# Nanobody swaps against a DUF2283 protein

The target is a DUF2283 domain-containing protein from Cyanobacteriota: MKTTLTSHDAYIFAAEGTPLDLISARYDAEREEIVVSFRDGKVARVLTSEFEELAGATTADYKWLDGTRAGVTCLTETIDFAVAAAWWREQAE

The starting nanobody, numbered sequentially along its chain: QLQLVESGGGLVQAGGSMRLSCAASRNISENPMGWHRQAPGKQRELVAKISRSGTFYADSVKGRFTISRDNTKNTVYLQMNSLKVEDTAVYYCAAVDFFDMDKYWGQGTQVTVSS

The predicted pose of the binder on its target:
């Protein structure tokens, strides 16, 4: 089941180059977290176990993790993960 | 809904080149997009991906295939060089539609590499 998103405004949360712009997402294998960084320096760290869509994901799958202005995706043959930038921003410190 | 249409497939001799195109029905300049393929009797596999952060390739195609994007045409390309018989497959493009954060597929285009 894919993560619930607000569909209408989910695709663009912040303009490129502004403080709220999502600039990267990476997998931290040691902590088993997805780490999302924003242009203003805030960072969200969320355990991969929080996402049902990532159940069974391998290190090879996480090579396909990608951070975009709209959100974070991981798309492989078996993984269909996409979570909106606004959600990650709510997790950021 | 995002619609994707592949084109450019066909018959080619081993060692040859071919370029596939995937036209999108809306702006995809920021969208993660990928090419997958499915050979007869095999599982579908991801071949190449393009996103904001760059490009990725499956080991079996590195150095031979290049993914690129022309944002003015809402189109993603797969340039395939040094083609081998084992590259024979139906090639599908896929993209995340940022409107609903869901993955969409094209209908596929056949690539046949003859020796």

Every structure and outcome here comes from computer prediction, with nothing measured at the bench.

## CDR2 and the neighboring loops

Q: The first mutant is S51G/R52V/F56D/F98L. In the starting design, our reference, binder S51 hydrogen-bonds to target D66, and binder R52 forms a salt bridge with target D21 while lying near the positive R39 and R69. Binder F56 rests on target W64, and binder F98 on target T68 and A70. What happens?

A: Predicted affinity holds level. G51 loses the hydrogen bond, V52 meets target T68, D56 forms a salt bridge with target K63, and L98 keeps target A70. New backbone bonds from binder K49 and Y57 may help offset the losses. The swaps are not kept.

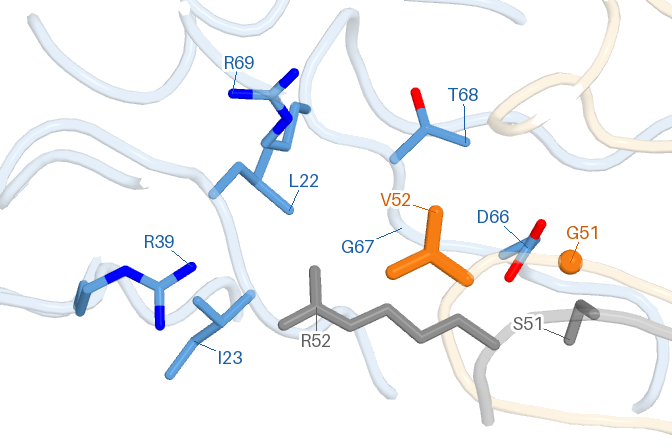
R52V and S51G, with old side chains gray, new ones orange, and target residues including D66, T68 and R69 blue. Throughout, dashed lines are the polar contacts of just the one model drawn; the description keeps to bonds found in a majority of the models.

Q: Binder F56 lies against target W64. What does the larger ring of F56W do?

A: The modelled interaction is about as strong, and the reference stays. W56 still meets target W64, but the binder shifts, trading some contacts for others. The extra ring surface seems to offer no net benefit.

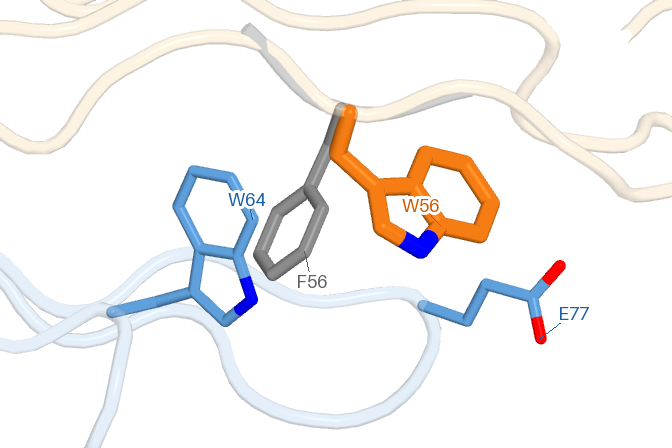
F56W near target W64 and E77, with the old binder laid onto the new pose.

Q: S51G/R52G/F98L/K103R removes the side chains bonded to target D66 and D21 and the ring on target T68 and A70. It also replaces binder K103, which touches target L75 and D80. How does it fare?

A: No real change is predicted, so nothing carries forward. Binder G52 and S53 bond to target D66 through their backbones, L98 touches target A70, and R103 lies on target L75 and bonds to the backbone of target T76. The side chains at 51 and 52 appear dispensable in this combination.

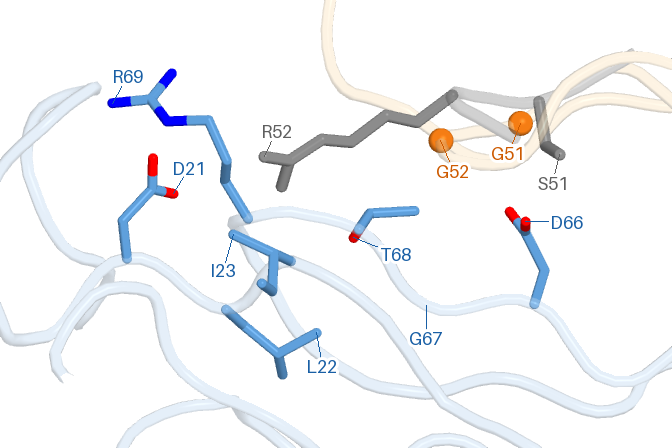
R52G and S51G beside target D21, D66 and R69.

Q: S51R/R52S/F56M/F98Q alters binder residues that contact target D66, D21, W64 and A70, respectively. What is the effect?

A: This mutant is expected to be a weaker binder. It cannot be placed reliably, so contacts offer no explanation. A bulky arginine at 51 or a polar glutamine at 98 could be responsible, but neither is tested alone.

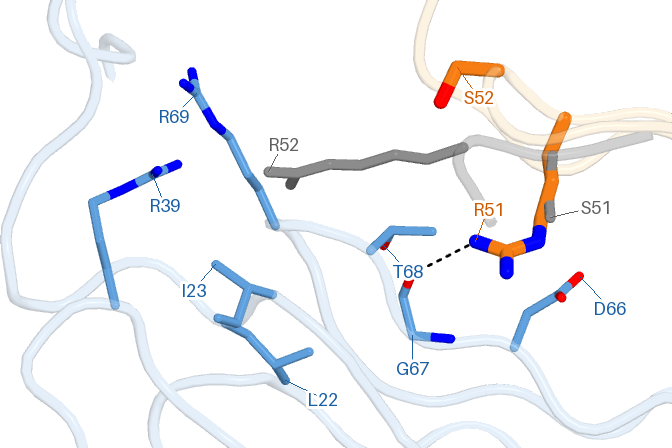
R52S and S51R with target D66, T68 and R69.

Q: F98D puts a carboxylate where the binder's ring meets target T68 and A70. Which way does the prediction move?

A: Predicted affinity falls, and the binding geometry becomes uncertain. The methyl groups of threonine and alanine probably favor a nonpolar partner, since they cannot repay the cost of stripping water from a charge.

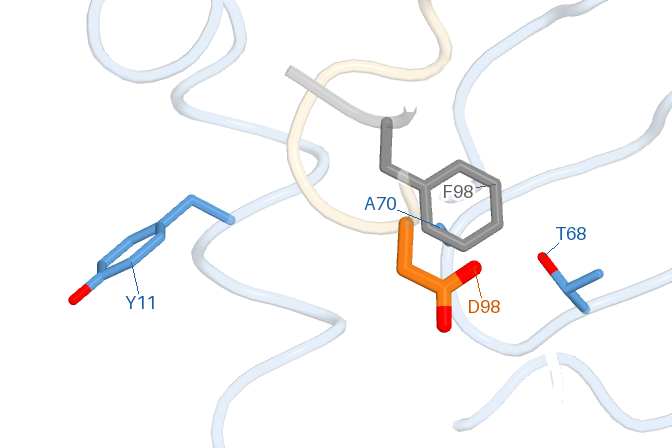
F98D near target Y11, T68 and A70.

Q: Binder E30 forms a salt bridge with target R69 but also sits near the negative target E16. What follows from E30W?

A: The swap is predicted to diminish binding, and it leaves no dependable pose to inspect. The bulk of tryptophan, perhaps with the loss of the charge pair, may outweigh any relief from repulsion.

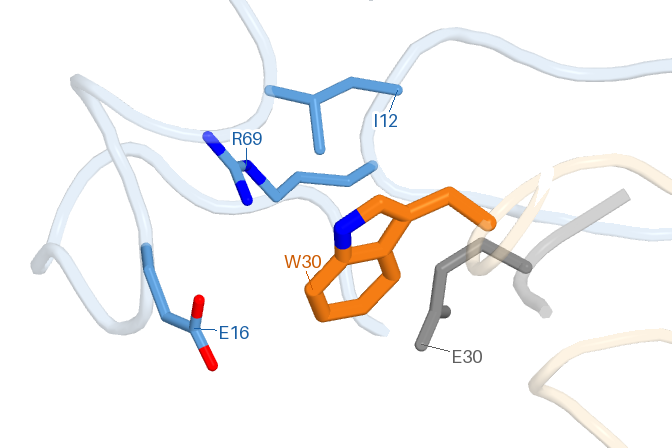
E30W among target I12, E16 and R69.

Q: F56Y adds a hydroxyl to the binder ring that rests on target W64. Does it matter?

A: Predicted binding is essentially unchanged, and the starting design remains the reference. Y56 keeps target W64 and also reaches target K63. The three aromatic residues seem roughly interchangeable here.

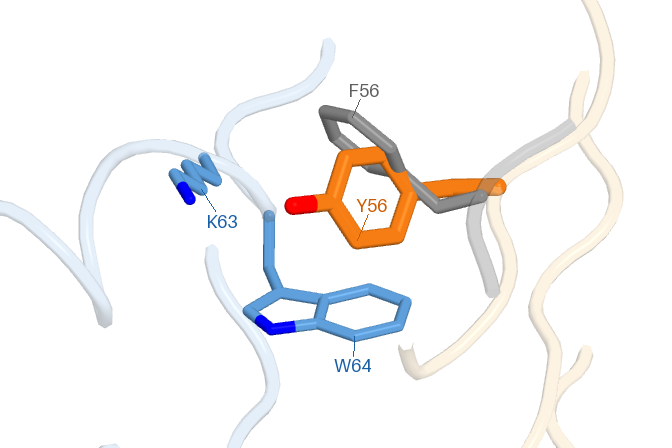
F56Y beside target K63 and W64.

## CDR3 and its surroundings

Q: Binder M33 has no lasting contact with the target, and binder F99 only grazes target S7 and Y11. What comes of M33V/F99L?

A: It gives a predicted gain and becomes the reference. L99 settles against target Y11, while V33 still makes no steady contact. Binder M101 adds target G71, and binder K49 loses its bond to the backbone of target W64. Leucine may fit better, or valine may adjust the loops from within; the two effects cannot be separated.

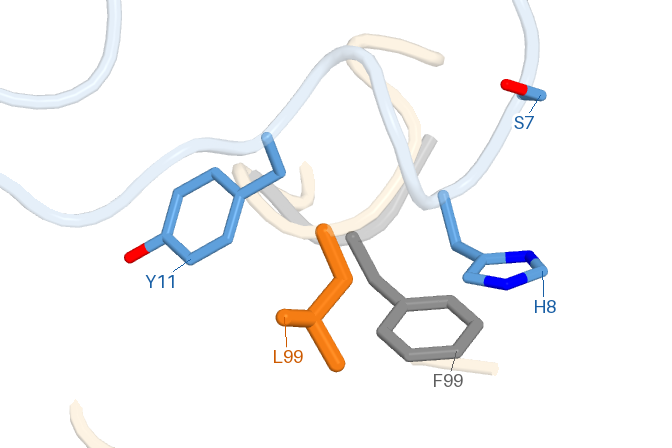
F99L near target S7, H8 and Y11.

Q: In this reference, binder E30 brushes target T68 and R69, and binder K49 touches target W64 and bonds to the backbone of target L75. Binder F98 covers target T68 and A70, and binder L99 meets target Y11. What does E30D/K49P/F98S/L99P do?

A: Predicted affinity falls sharply, and no trustworthy arrangement emerges. Proline restricts the backbone and lacks an amide hydrogen, so two of them could distort the binding surface, while serine gives up the nonpolar bulk at 98. No single swap can be blamed.

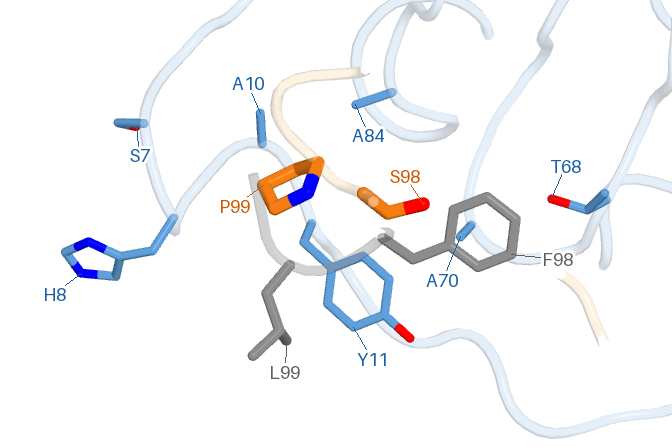
L99P and F98S near target Y11, T68 and A70, with the mutant laid onto the earlier design's pose.

Q: Binder P32 lightly touches target T73, and binder V96 sits against target L75. How does P32F/V96Y turn out?

A: A large loss is predicted, with the binder's position unresolved. Two aromatic rings in place of compact residues may crowd the target strand carrying T73 and L75, and removing proline may also reshape CDR1.

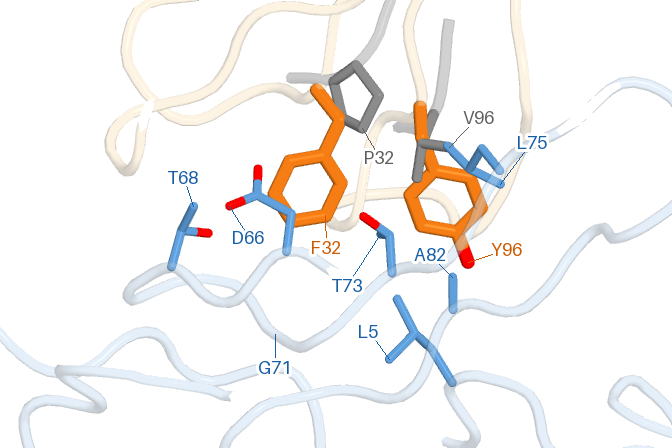
P32F and V96Y facing target T68, T73, L75 and A82.

Q: V96W/F98L changes the binder's valine on target L75 and its ring on target T68 and A70. What is the result?

A: The modelled interaction gets weaker, and the pose is too uncertain to read. Since F98L is tolerated in two earlier combinations, suspicion falls on an oversized residue at 96, although that swap is not isolated.

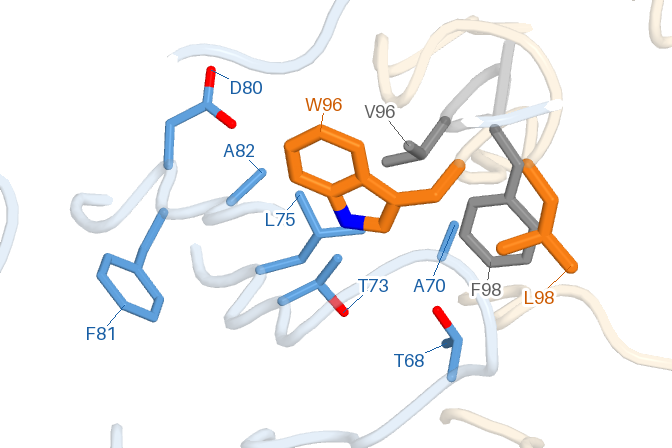
V96W and F98L with target T68, A70, T73 and L75.

Q: Binder R52 bonds to the backbone of target G67, binder V96 touches target L75, and binder M101 lies over target A70, G71 and A82. Binder K103 now has no steady partner. What about R52G/V96I/M101W/K103R?

A: This mutant is expected to be a stronger binder, and all four swaps enter the reference. In a shifted pose, W101 extends its cover to target V83 and A84. R103 lies on target L75, bonds to the backbones of target T76 and I79, and forms a salt bridge with target D80. I96 keeps target L75, G52 skims target T68, and binder framework residues H36 and R44 engage target E77. Broader packing and added polar bonds plausibly share the credit.

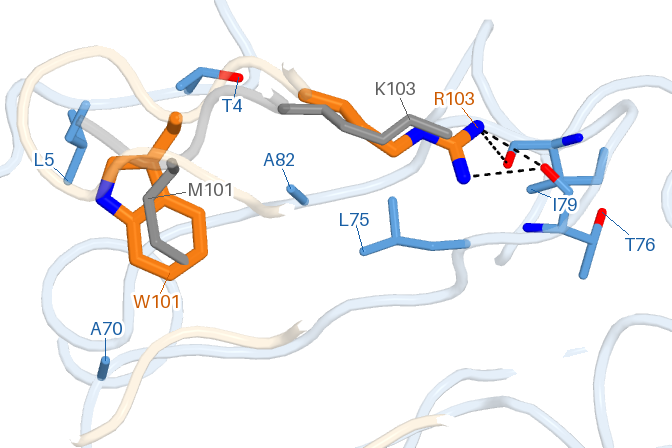
M101W and K103R with target A70, L75, T76, I79 and A82.

## CDR2 at the target's K63 and W64

Q: Binder F56 now touches target W64 and D66. What does the small, polar side chain of F56N bring?

A: Predicted affinity rises, and the swap is carried into the reference. N56 still contacts target W64 and adds a hydrogen bond to the backbone of target K63. A ring is apparently unnecessary here, and a short amide seems well placed to reach that backbone.

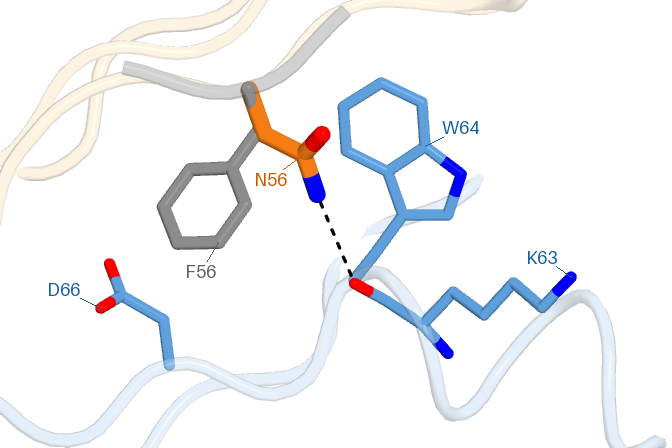
F56N beside target K63, W64 and D66.

## CDR3 across the target's strands and N-terminal loop

Q: Binder W101 spans target T4, L5, A70, G71, A82 and A84. What happens when W101M restores methionine?

A: The result is a predicted loss. M101 retains only target A70 and A82. This single swap supports a contribution from tryptophan itself, probably because its broad, flat ring covers a surface of small residues that a thin chain cannot.

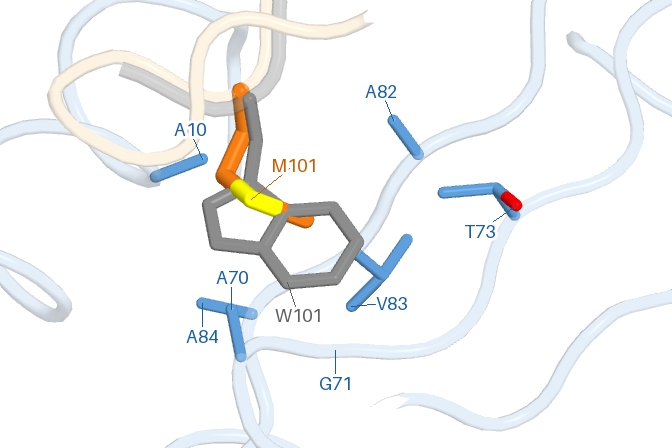
W101M near target A70, G71, A82 and A84, with the old binder laid onto the new pose.

Q: W101I offers that same target patch a branched hydrophobic residue. How does it compare with the reference?

A: The modelled interaction gets much weaker. I101 touches target K2, L5 and A82 and makes a backbone hydrogen bond to K2, but leaves target A70, G71 and A84. Binder K49 also loses its salt bridge with target D66. Hydrophobicity alone seems insufficient: isoleucine lacks both tryptophan's breadth and methionine's flexible reach.

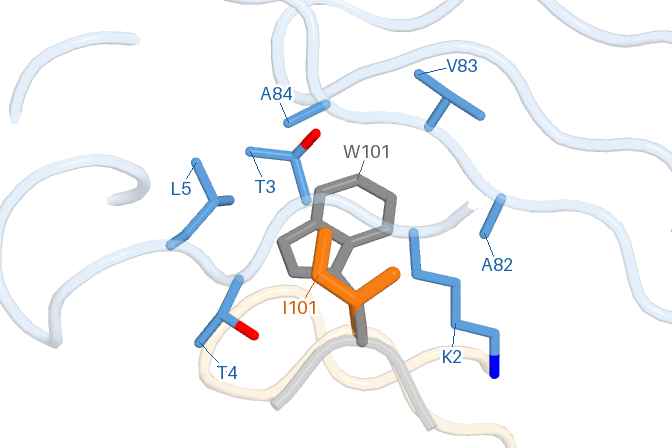
W101I among target K2, L5, A82 and A84.

Q: Binder F98 now rests against target Y11 and A70. What is the effect of F98V?

A: It is predicted to diminish binding. V98 makes only glancing contact with target A10 and A70. Valine is probably too short, whereas the longer leucine still reaches target A70 in the earlier combinations that tolerate it.

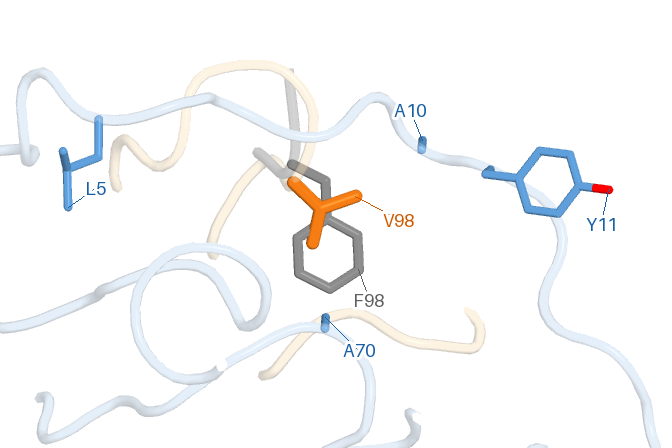
F98V near target L5, A10, Y11 and A70.

Q: Binder R103 lies along target L75, bonds to the backbones of target T76 and I79, and pairs with target D80. How does R103Y fare?

A: Predicted affinity drops. Y103 preserves the contact with target L75 but loses the hydrogen bonds and salt bridge, and binder H36 no longer leans on target E77. Arginine's positive, hydrogen-donating tip likely supplies what packing alone cannot.

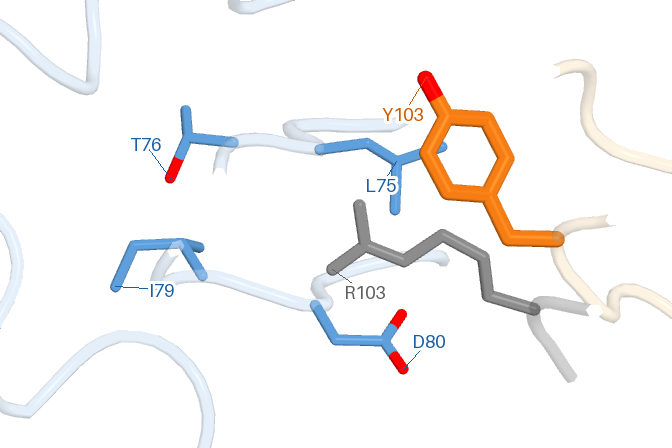
R103Y with target L75, T76, I79 and D80.

Q: W101M/D102K replaces both the binder's tryptophan over the target patch around A82 and its aspartate paired with target K2. What follows?

A: A weaker binder is expected. M101 touches only target A82, and K102 finds no stable partner. Reversing the charge beside a target lysine is plausibly unfavorable, but W101M alone already gives a predicted loss, so the cost of D102K is uncertain.

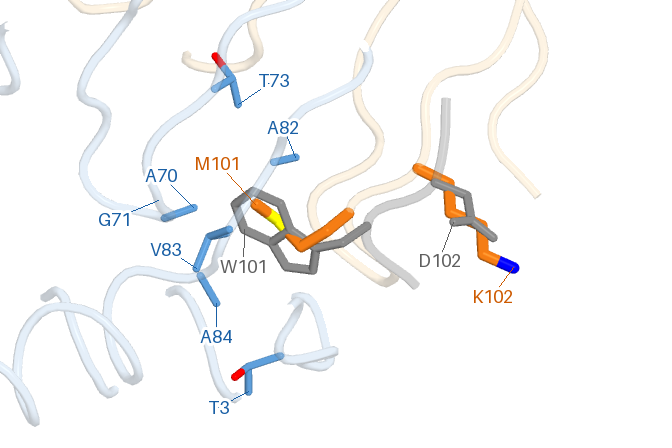
W101M and D102K near target T3, A70, A82 and A84.

## The whole interface

The best design overall is the reference established by F56N, which carries M33V/R52G/F56N/V96I/F99L/M101W/K103R. It is predicted to bind far more strongly than the starting nanobody, and its interface is modelled with confidence.

Its sequence is: QLQLVESGGGLVQAGGSMRLSCAASRNISENPVGWHRQAPGKQRELVAKISGSGTNYADSVKGRFTISRDNTKNTVYLQMNSLKVEDTAVYYCAAIDFLDWDRYWGQGTQVTVSS

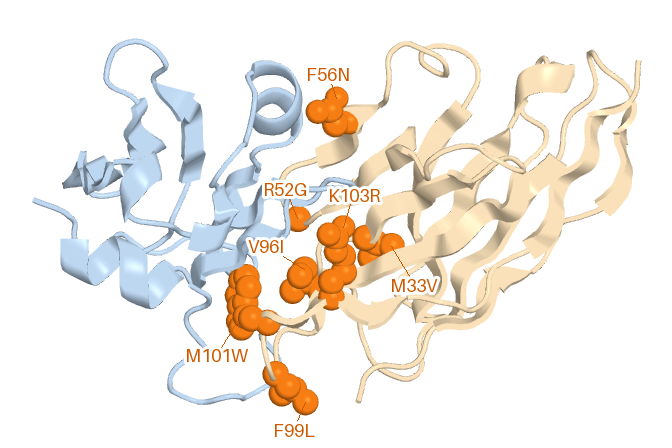
The final complex, with the target pale blue, the binder pale orange, and side chains that differ from the start as orange spheres.

## What this target wants from a binder

The predictions favor an interface carried largely by CDR3. Single swaps support a broad tryptophan at binder position 101, over target T4, L5, A70, G71, A82 and A84, and an arginine at 103, reaching target D80 and the backbones of target T76 and I79. They also support a sizeable nonpolar residue such as phenylalanine at 98, against target Y11 and A70. Evidence from combined swaps suggests a compact aliphatic residue at 96 on target L75 and, less firmly, an acid at 102 beside target K2.

In CDR2, the predictions favor asparagine at 56, which touches target W64 while bonding to the backbone of target K63. Binder K49, S51 and S53 surround target D66, and framework residues H36, R44 and L46 engage target E77, although none of these is tested alone. Binder position 52 appears to need no side chain.

The predictions disfavor short or negatively charged residues at 98, smaller hydrophobic residues at 101, tyrosine at 103 and tryptophan at 30. Aromatic rings at 32 or 96 and prolines at 49 or 99 also look best avoided, though they appear only alongside other swaps.